# Interface replacements in a nanobody against an SseB C-terminal domain-containing protein

The target is an SseB protein C-terminal domain-containing protein from Gammaproteobacteria.

Target sequence: MNDVQLLLSAQRAMLFNISPKFRMISIDVDRAGVLQVLVIISSEVDEEEKDLMYSFAGEIEGDYSEILSTNVEFLVNCDDINLIPRLPKIVFSLYQ

Starting nanobody, numbered sequentially along the chain: EVQLVESGGGLVQAGGSLRLSCVASGITLDSPYVAWYRQPPGNERDWVATILNTLLIYADSVKGRFTVSRDNAKNTLYLQMNSLEPEDTATYYCWDNANKIWGQGTLVTVSS

Predicted complex (target, then binder):
């Protein structure tokens, strides 16, 4: 898959999977075929909220056989958006 | 006393390399989240690189040139900086999220 296909898959996968606590979601597919997902959160999330991002990652993985597994990491970080860590492809971000 | 101490900064010519070290004392540097930041002269602090669990993450401006790593046995976080550019001139700081502490910083000056 190319970057356009990946980003369109991610855009669809976000539908109904965004918690108000999510500040930024960024992704990368590494050379080992792992879909890496980094979720910057404003406060700790419960298991239901984590499941939203597990579903997001699973929907993208299901679209492309090149994606062999997924890894979802959550990071509580309320810094200015320019100071927070991110993977190469930002697919969602709050204004603040 | 609990502290992070950066070292390895100095003056280097453009295209050169430096390896920064951040040694923790009074705590064990085994946090799932540790990072490097930098503050260019007269500017705000910028994010450089992060280790989050097994994930290594880099700012776009340093990707492919910088490598973050750590050695838990030496209680040390590293930043290998290659292909240095004058825009990399800054004071570099390490951050340990578990203990919410900054290091004192180490100055890197890249001359053209």

All structures and binding changes are computed predictions, not laboratory measurements.

## 1. L55S and I57F

In the binder's CDR2, Leu55 lies against target Gln36 and Leu87, and Ile57 against target Arg86 and Leu87. Replacing them with serine and phenylalanine leaves predicted binding about the same, so the starting design remains the parent.

The nanobody shifts: Ser55 hydrogen-bonds to target Asp30, and Phe57 meets target Asp28, Asp30, Gln36, Leu87 and Pro88. Binder Tyr33 gains contacts while Trp47 loses some, suggesting an even trade.

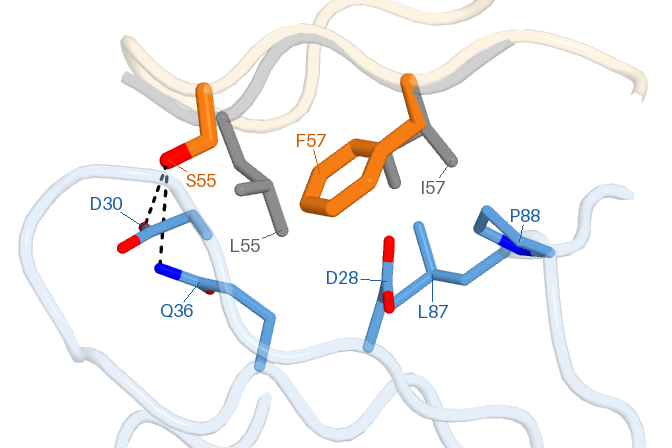
L55S and I57F (old side chains gray, new orange) near target Asp30, Gln36 and Leu87 (blue), with the parent overlaid on the new pose. In every panel, a dashed line is a polar contact in that particular model; the description keeps to bonds found in a majority of the models.

## 2. Y33F and N53T

Binder Tyr33 in CDR1 rests on target Leu75, while Asn53 in CDR2 hydrogen-bonds to target Glu73. The Y33F/N53T mutant is expected to be a weaker binder and is dropped.

Phe33 and Thr53 keep those partners, and new hydrogen bonds form elsewhere, so the contacts do not explain the decline.

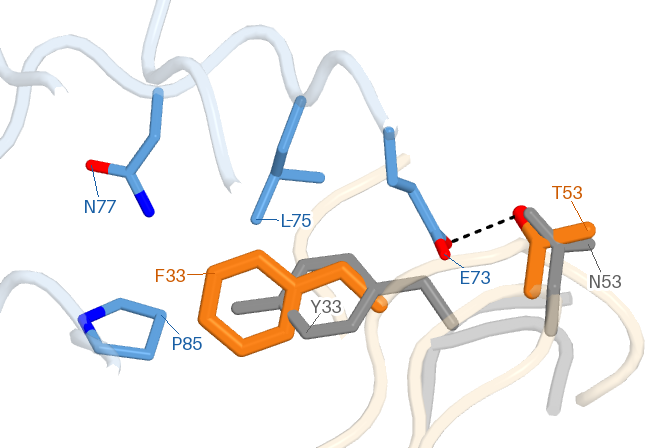
Y33F and N53T with target Glu73, Leu75, Asn77 and Pro85.

## 3. L55G and Y58R

Glycine removes the Leu55 side chain from target Gln36 and Leu87, and arginine replaces CDR2 Tyr58, which grazes target Arg86. The pair is predicted to diminish binding greatly, and the parent stays.

No reliable complex emerges. Glycine may cost packing and loosen the loop, but its effect cannot be separated from the arginine's.

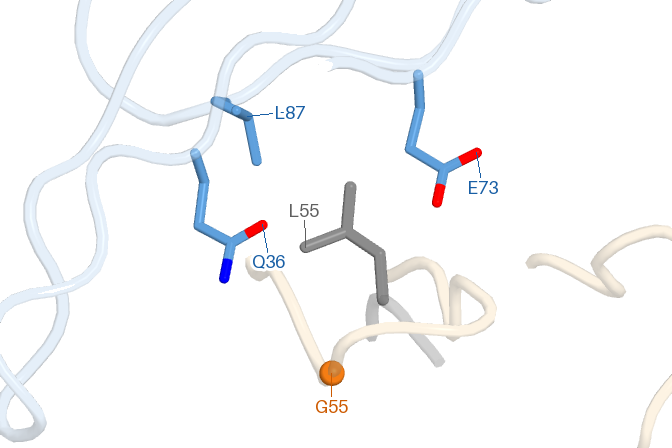
L55G with target Gln36, Glu73 and Leu87.

## 4. L55F and I57F

Binder Leu55 and Ile57, which both touch target Leu87, become phenylalanines. A far weaker binder is expected, and neither replacement is kept.

The new contacts are uncertain. Because mutant 1 tolerates Phe57 alongside serine, the ring at position 55 is the likely problem, perhaps through crowding with the second ring.

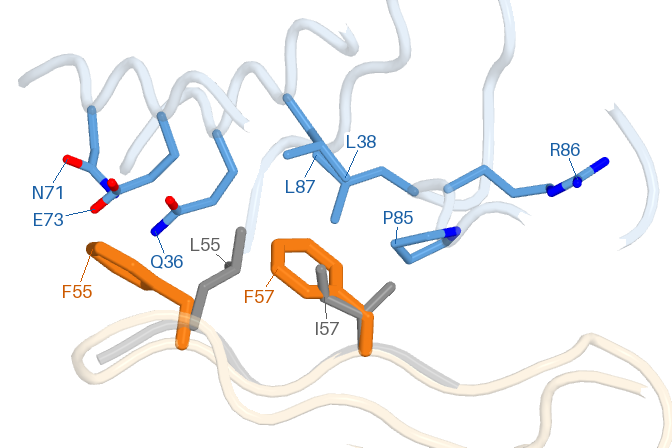
L55F and I57F overlaid on the parent's pose, near target Gln36, Arg86 and Leu87.

## 5. L52I and L55Q

CDR2 Leu52, lying against target Glu73, becomes isoleucine, while Leu55, beside target Gln36 and Leu87, becomes glutamine. These replacements are predicted to diminish binding sharply and are discarded.

The mutant cannot be placed with confidence. Branching near the backbone at position 52 or a polar amide at 55 could disturb the loop's fit.

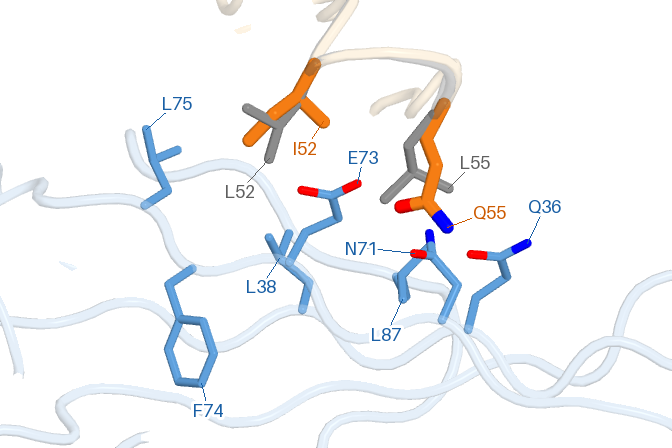
L52I and L55Q overlaid on the parent's pose, near target Gln36, Glu73 and Leu87.

## 6. N53R and L55M

Arginine replaces binder Asn53, a hydrogen-bond partner of target Glu73, and methionine replaces Leu55, which contacts target Gln36 and Leu87. This mutant is expected to be a stronger binder and becomes the parent.

Both new side chains lie against Glu73, on a target strand, and Arg53 forms a salt bridge with it. Charge pairing and methionine's flexible, nonpolar chain may each help, though neither is tested alone.

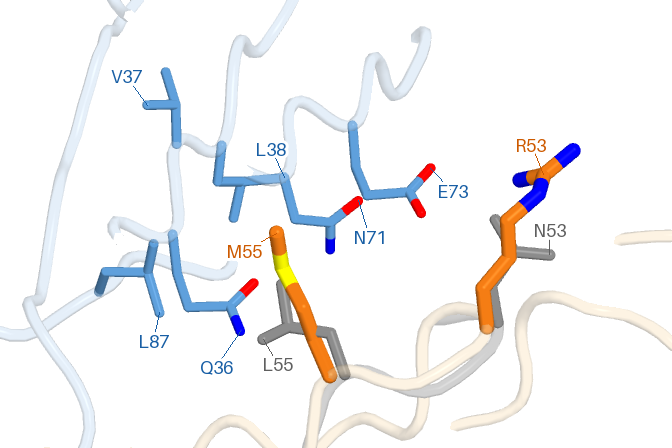
N53R and L55M with target Gln36, Leu38, Glu73 and Leu87.

## 7. T50I and I57L

CDR2 Thr50, in marginal contact with target Pro85, becomes isoleucine, and Ile57, against target Arg86 and Leu87, becomes leucine. Predicted binding is essentially unchanged, so the parent is retained.

Ile50 settles on target Pro85, and Leu57 on target Leu38, Pro85 and Leu87. This added nonpolar packing may offset the loss of binder Arg53's salt bridge and of Trp47's contact with target Leu83.

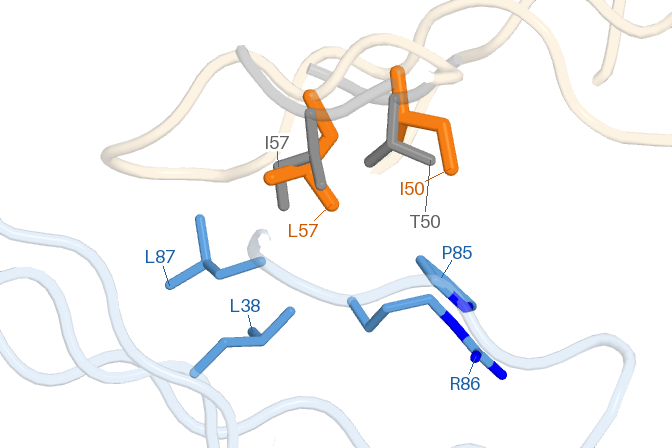
T50I and I57L with target Leu38, Pro85, Arg86 and Leu87.

## 8. T50S and M55G

Binder Thr50, at the edge of target Pro85, shrinks to serine, and Met55, against target Glu73, to glycine. The result is expected to be a much weaker binder and is set aside.

Its placement is unreliable. As in mutant 3, glycine at position 55 may leave the loop too mobile, although a second replacement again clouds the cause.

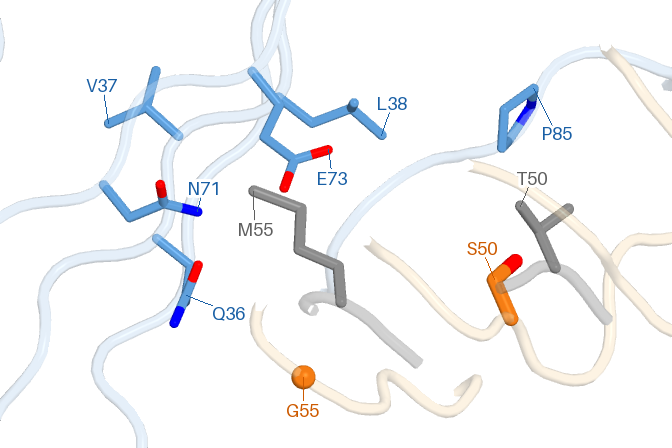
T50S and M55G with target Gln36, Glu73 and Pro85.

## 9. Y33I and L52Y

Isoleucine replaces binder Tyr33, which touches target Leu75, and tyrosine replaces Leu52, which touches target Glu73. Together they are predicted to diminish binding, and the parent stands.

In a shifted pose, Ile33 meets target Glu73, and Tyr52 hydrogen-bonds to target Gln36, Asn71 and the Val37 backbone. Binder Arg53 and Met55 lose their packing against Glu73, which may outweigh these gains.

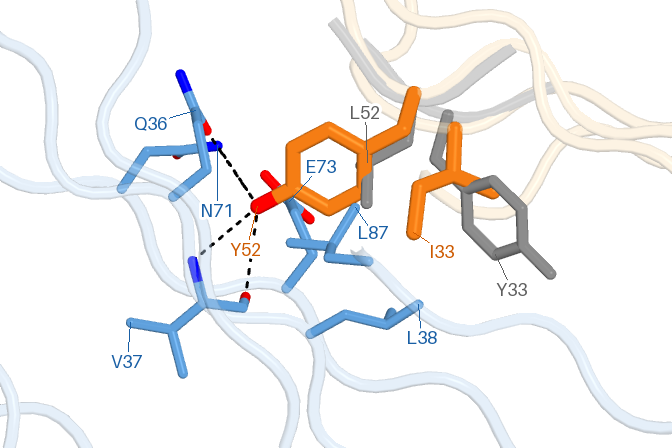
Y33I and L52Y near target Gln36, Val37, Asn71 and Glu73, with the parent overlaid on the new pose.

## 10. L52N and Y58R

Binder Leu52, against target Glu73, becomes asparagine, and Tyr58, just reaching target Arg86, becomes arginine. Predicted binding falls steeply, so both are rejected.

No dependable pose is found. Asparagine may sacrifice nonpolar packing, and target Arg86 may repel the new arginine.

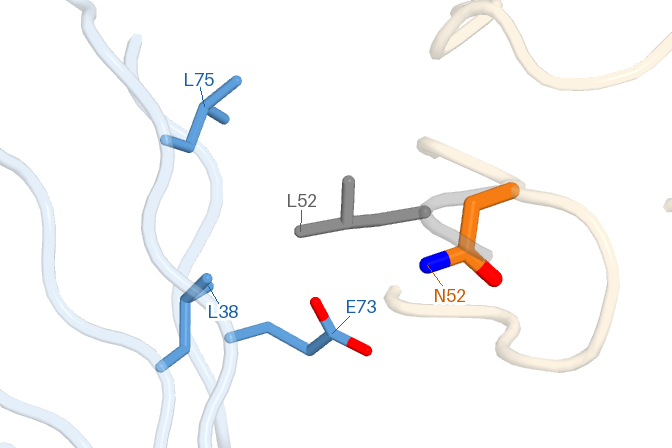
L52N overlaid on the parent's pose, near target Leu38, Glu73 and Leu75.

## 11. M55K and I57Y

Lysine replaces binder Met55 beside target Glu73, and tyrosine replaces Ile57 beside target Arg86 and Leu87. The mutant is expected to be a far weaker binder and is not carried forward.

Its contacts are unresolved. Despite the nearby glutamate, lysine's charge may sit poorly close to the target's leucines, or the tyrosine may not fit.

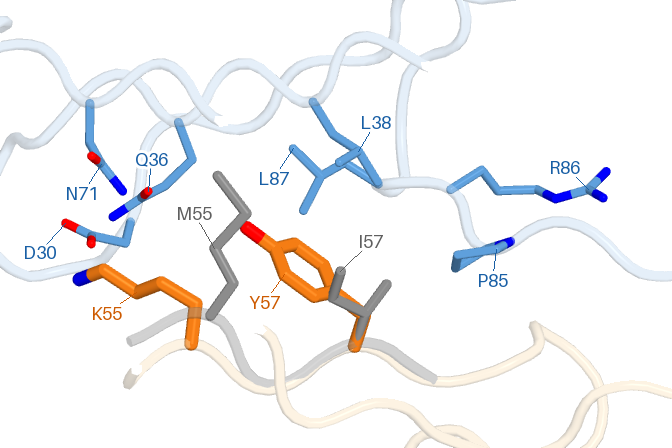
M55K and I57Y overlaid on the parent's pose, near target Gln36, Leu38 and Leu87.

## 12. R53S and M55R

Binder Arg53, salt-bridged to target Glu73, becomes serine, while Met55, touching the same glutamate, becomes arginine. Moving the charge is predicted to diminish binding severely, and the parent is kept.

Without a trustworthy pose, the tentative inference is that arginine at position 55 cannot stand in for the parent's pair.

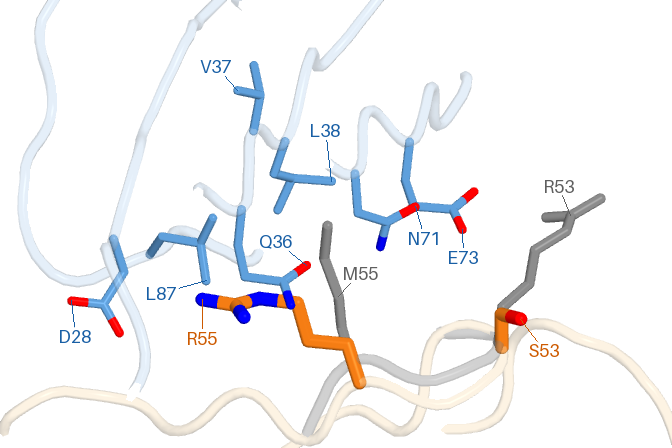
R53S and M55R overlaid on the parent's pose, near target Gln36, Leu38 and Glu73.

## 13. T54Y and I57L

CDR2 Thr54, which skims target Asn71, becomes tyrosine, and Ile57, on target Arg86 and Leu87, becomes leucine. A weaker binder is expected, so neither is adopted.

Tyr54 only brushes the target, Leu57 contacts target Pro85 and Leu87, and binder Arg53 loses both its salt bridge and its packing with target Glu73. Mutant 7 tolerates Leu57, so the tyrosine may be responsible, unless Ile50 compensates there.

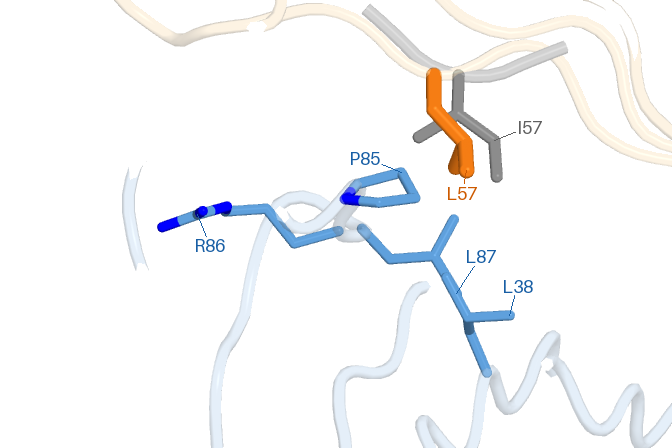
I57L with target Leu38, Pro85, Arg86 and Leu87.

## 14. Y58V and N97D

Valine replaces binder Tyr58, which scarcely reaches target Arg86, and aspartate replaces CDR3 Asn97, which has no consistent target partner. The pair is predicted to boost binding, making this mutant the parent.

Neither new residue holds a target contact. Instead, framework Arg45 and Asp46 gain hydrogen bonds to target Asn82, and Arg45 leans on target Leu83. The benefit is probably indirect and cannot be assigned to either replacement.

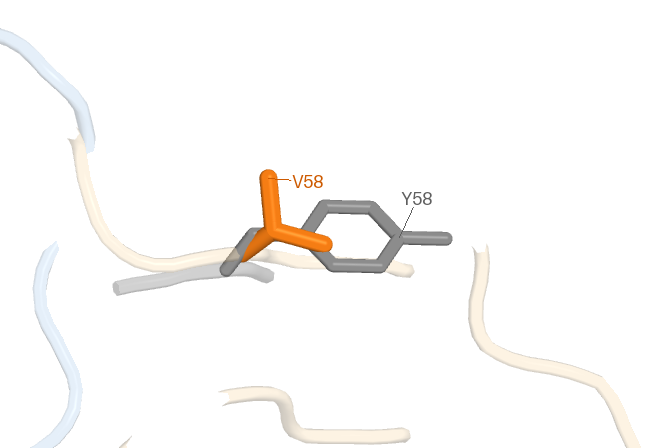
Y58V, with no target residue close enough to draw.

## 15. T50D and I57Y

Binder Thr50, lightly touching target Pro85, becomes aspartate, and Ile57, on target Leu87, becomes tyrosine. This is expected to be a much weaker binder, and the parent remains.

The complex is poorly defined. A charge beside nonpolar Pro85 may be costly, and Tyr57, shared with mutant 11, is also suspect.

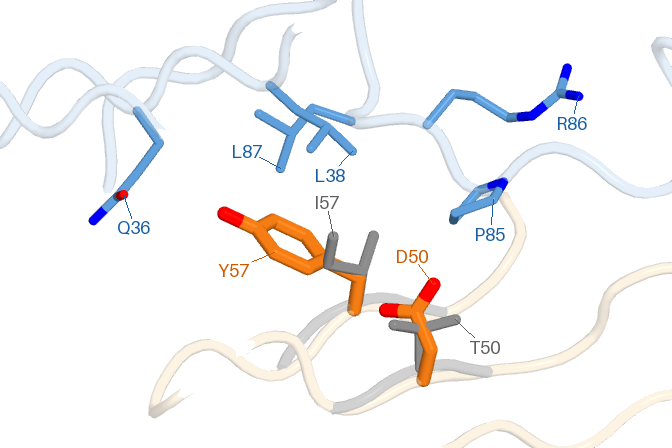
T50D and I57Y overlaid on the parent's pose, near target Pro85, Arg86 and Leu87.

## 16. L52G and M55R

Glycine replaces binder Leu52, now against target Glu73 and Leu75, and arginine replaces Met55, now against target Gln36, Leu38 and Glu73. They are predicted to diminish binding greatly and are not kept.

No convincing pose results. Lost packing at position 52 and a charge near target Leu38 are both plausible causes.

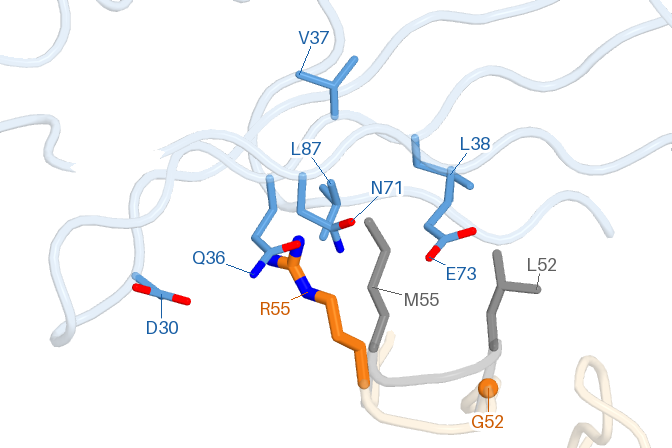
L52G and M55R overlaid on the parent's pose, near target Gln36, Leu38 and Glu73.

## Final design and target preferences

The best design is mutant 14, carrying N53R, L55M, Y58V and N97D. It is expected to be a stronger binder than the starting nanobody, and its interface is predicted with moderate confidence.

Final sequence: EVQLVESGGGLVQAGGSLRLSCVASGITLDSPYVAWYRQPPGNERDWVATILRTMLIVADSVKGRFTVSRDNAKNTLYLQMNSLEPEDTATYYCWDDANKIWGQGTLVTVSS

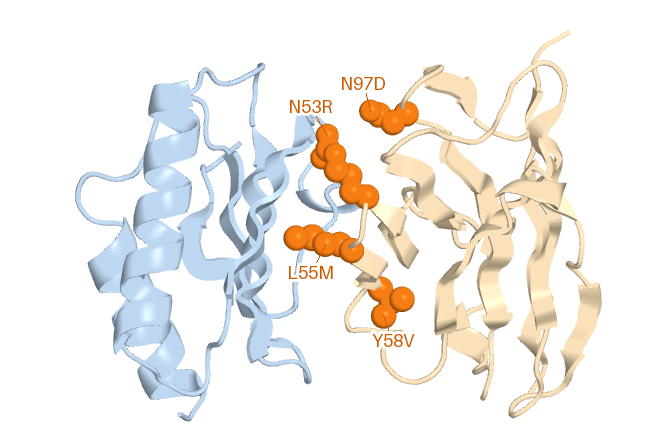
The final complex, with the target pale blue, the binder pale orange and side chains that differ from the start as orange spheres.

The predictions favor a binder that covers both the target's strands and its Asn82–Leu87 segment. Framework Tyr37, Arg45, Asp46 and Trp47 hold that segment through hydrogen bonds and packing, while binder Tyr33 rests on target Leu75.

In CDR2, they favor positively charged Arg53 facing target Glu73, flanked by nonpolar Leu52 and flexible Met55, with an aliphatic residue at 57 against target Leu87. Binder Val58 and Asp97 are favored as a pair, without steady target contact.

Because every replacement is tested with another, the warnings are provisional. The predictions disfavor mutants that replace binder Leu52 or Tyr33, place glycine, glutamine, phenylalanine or a positive charge at 55, or carry Asp50, Tyr54, Tyr57 or Arg58.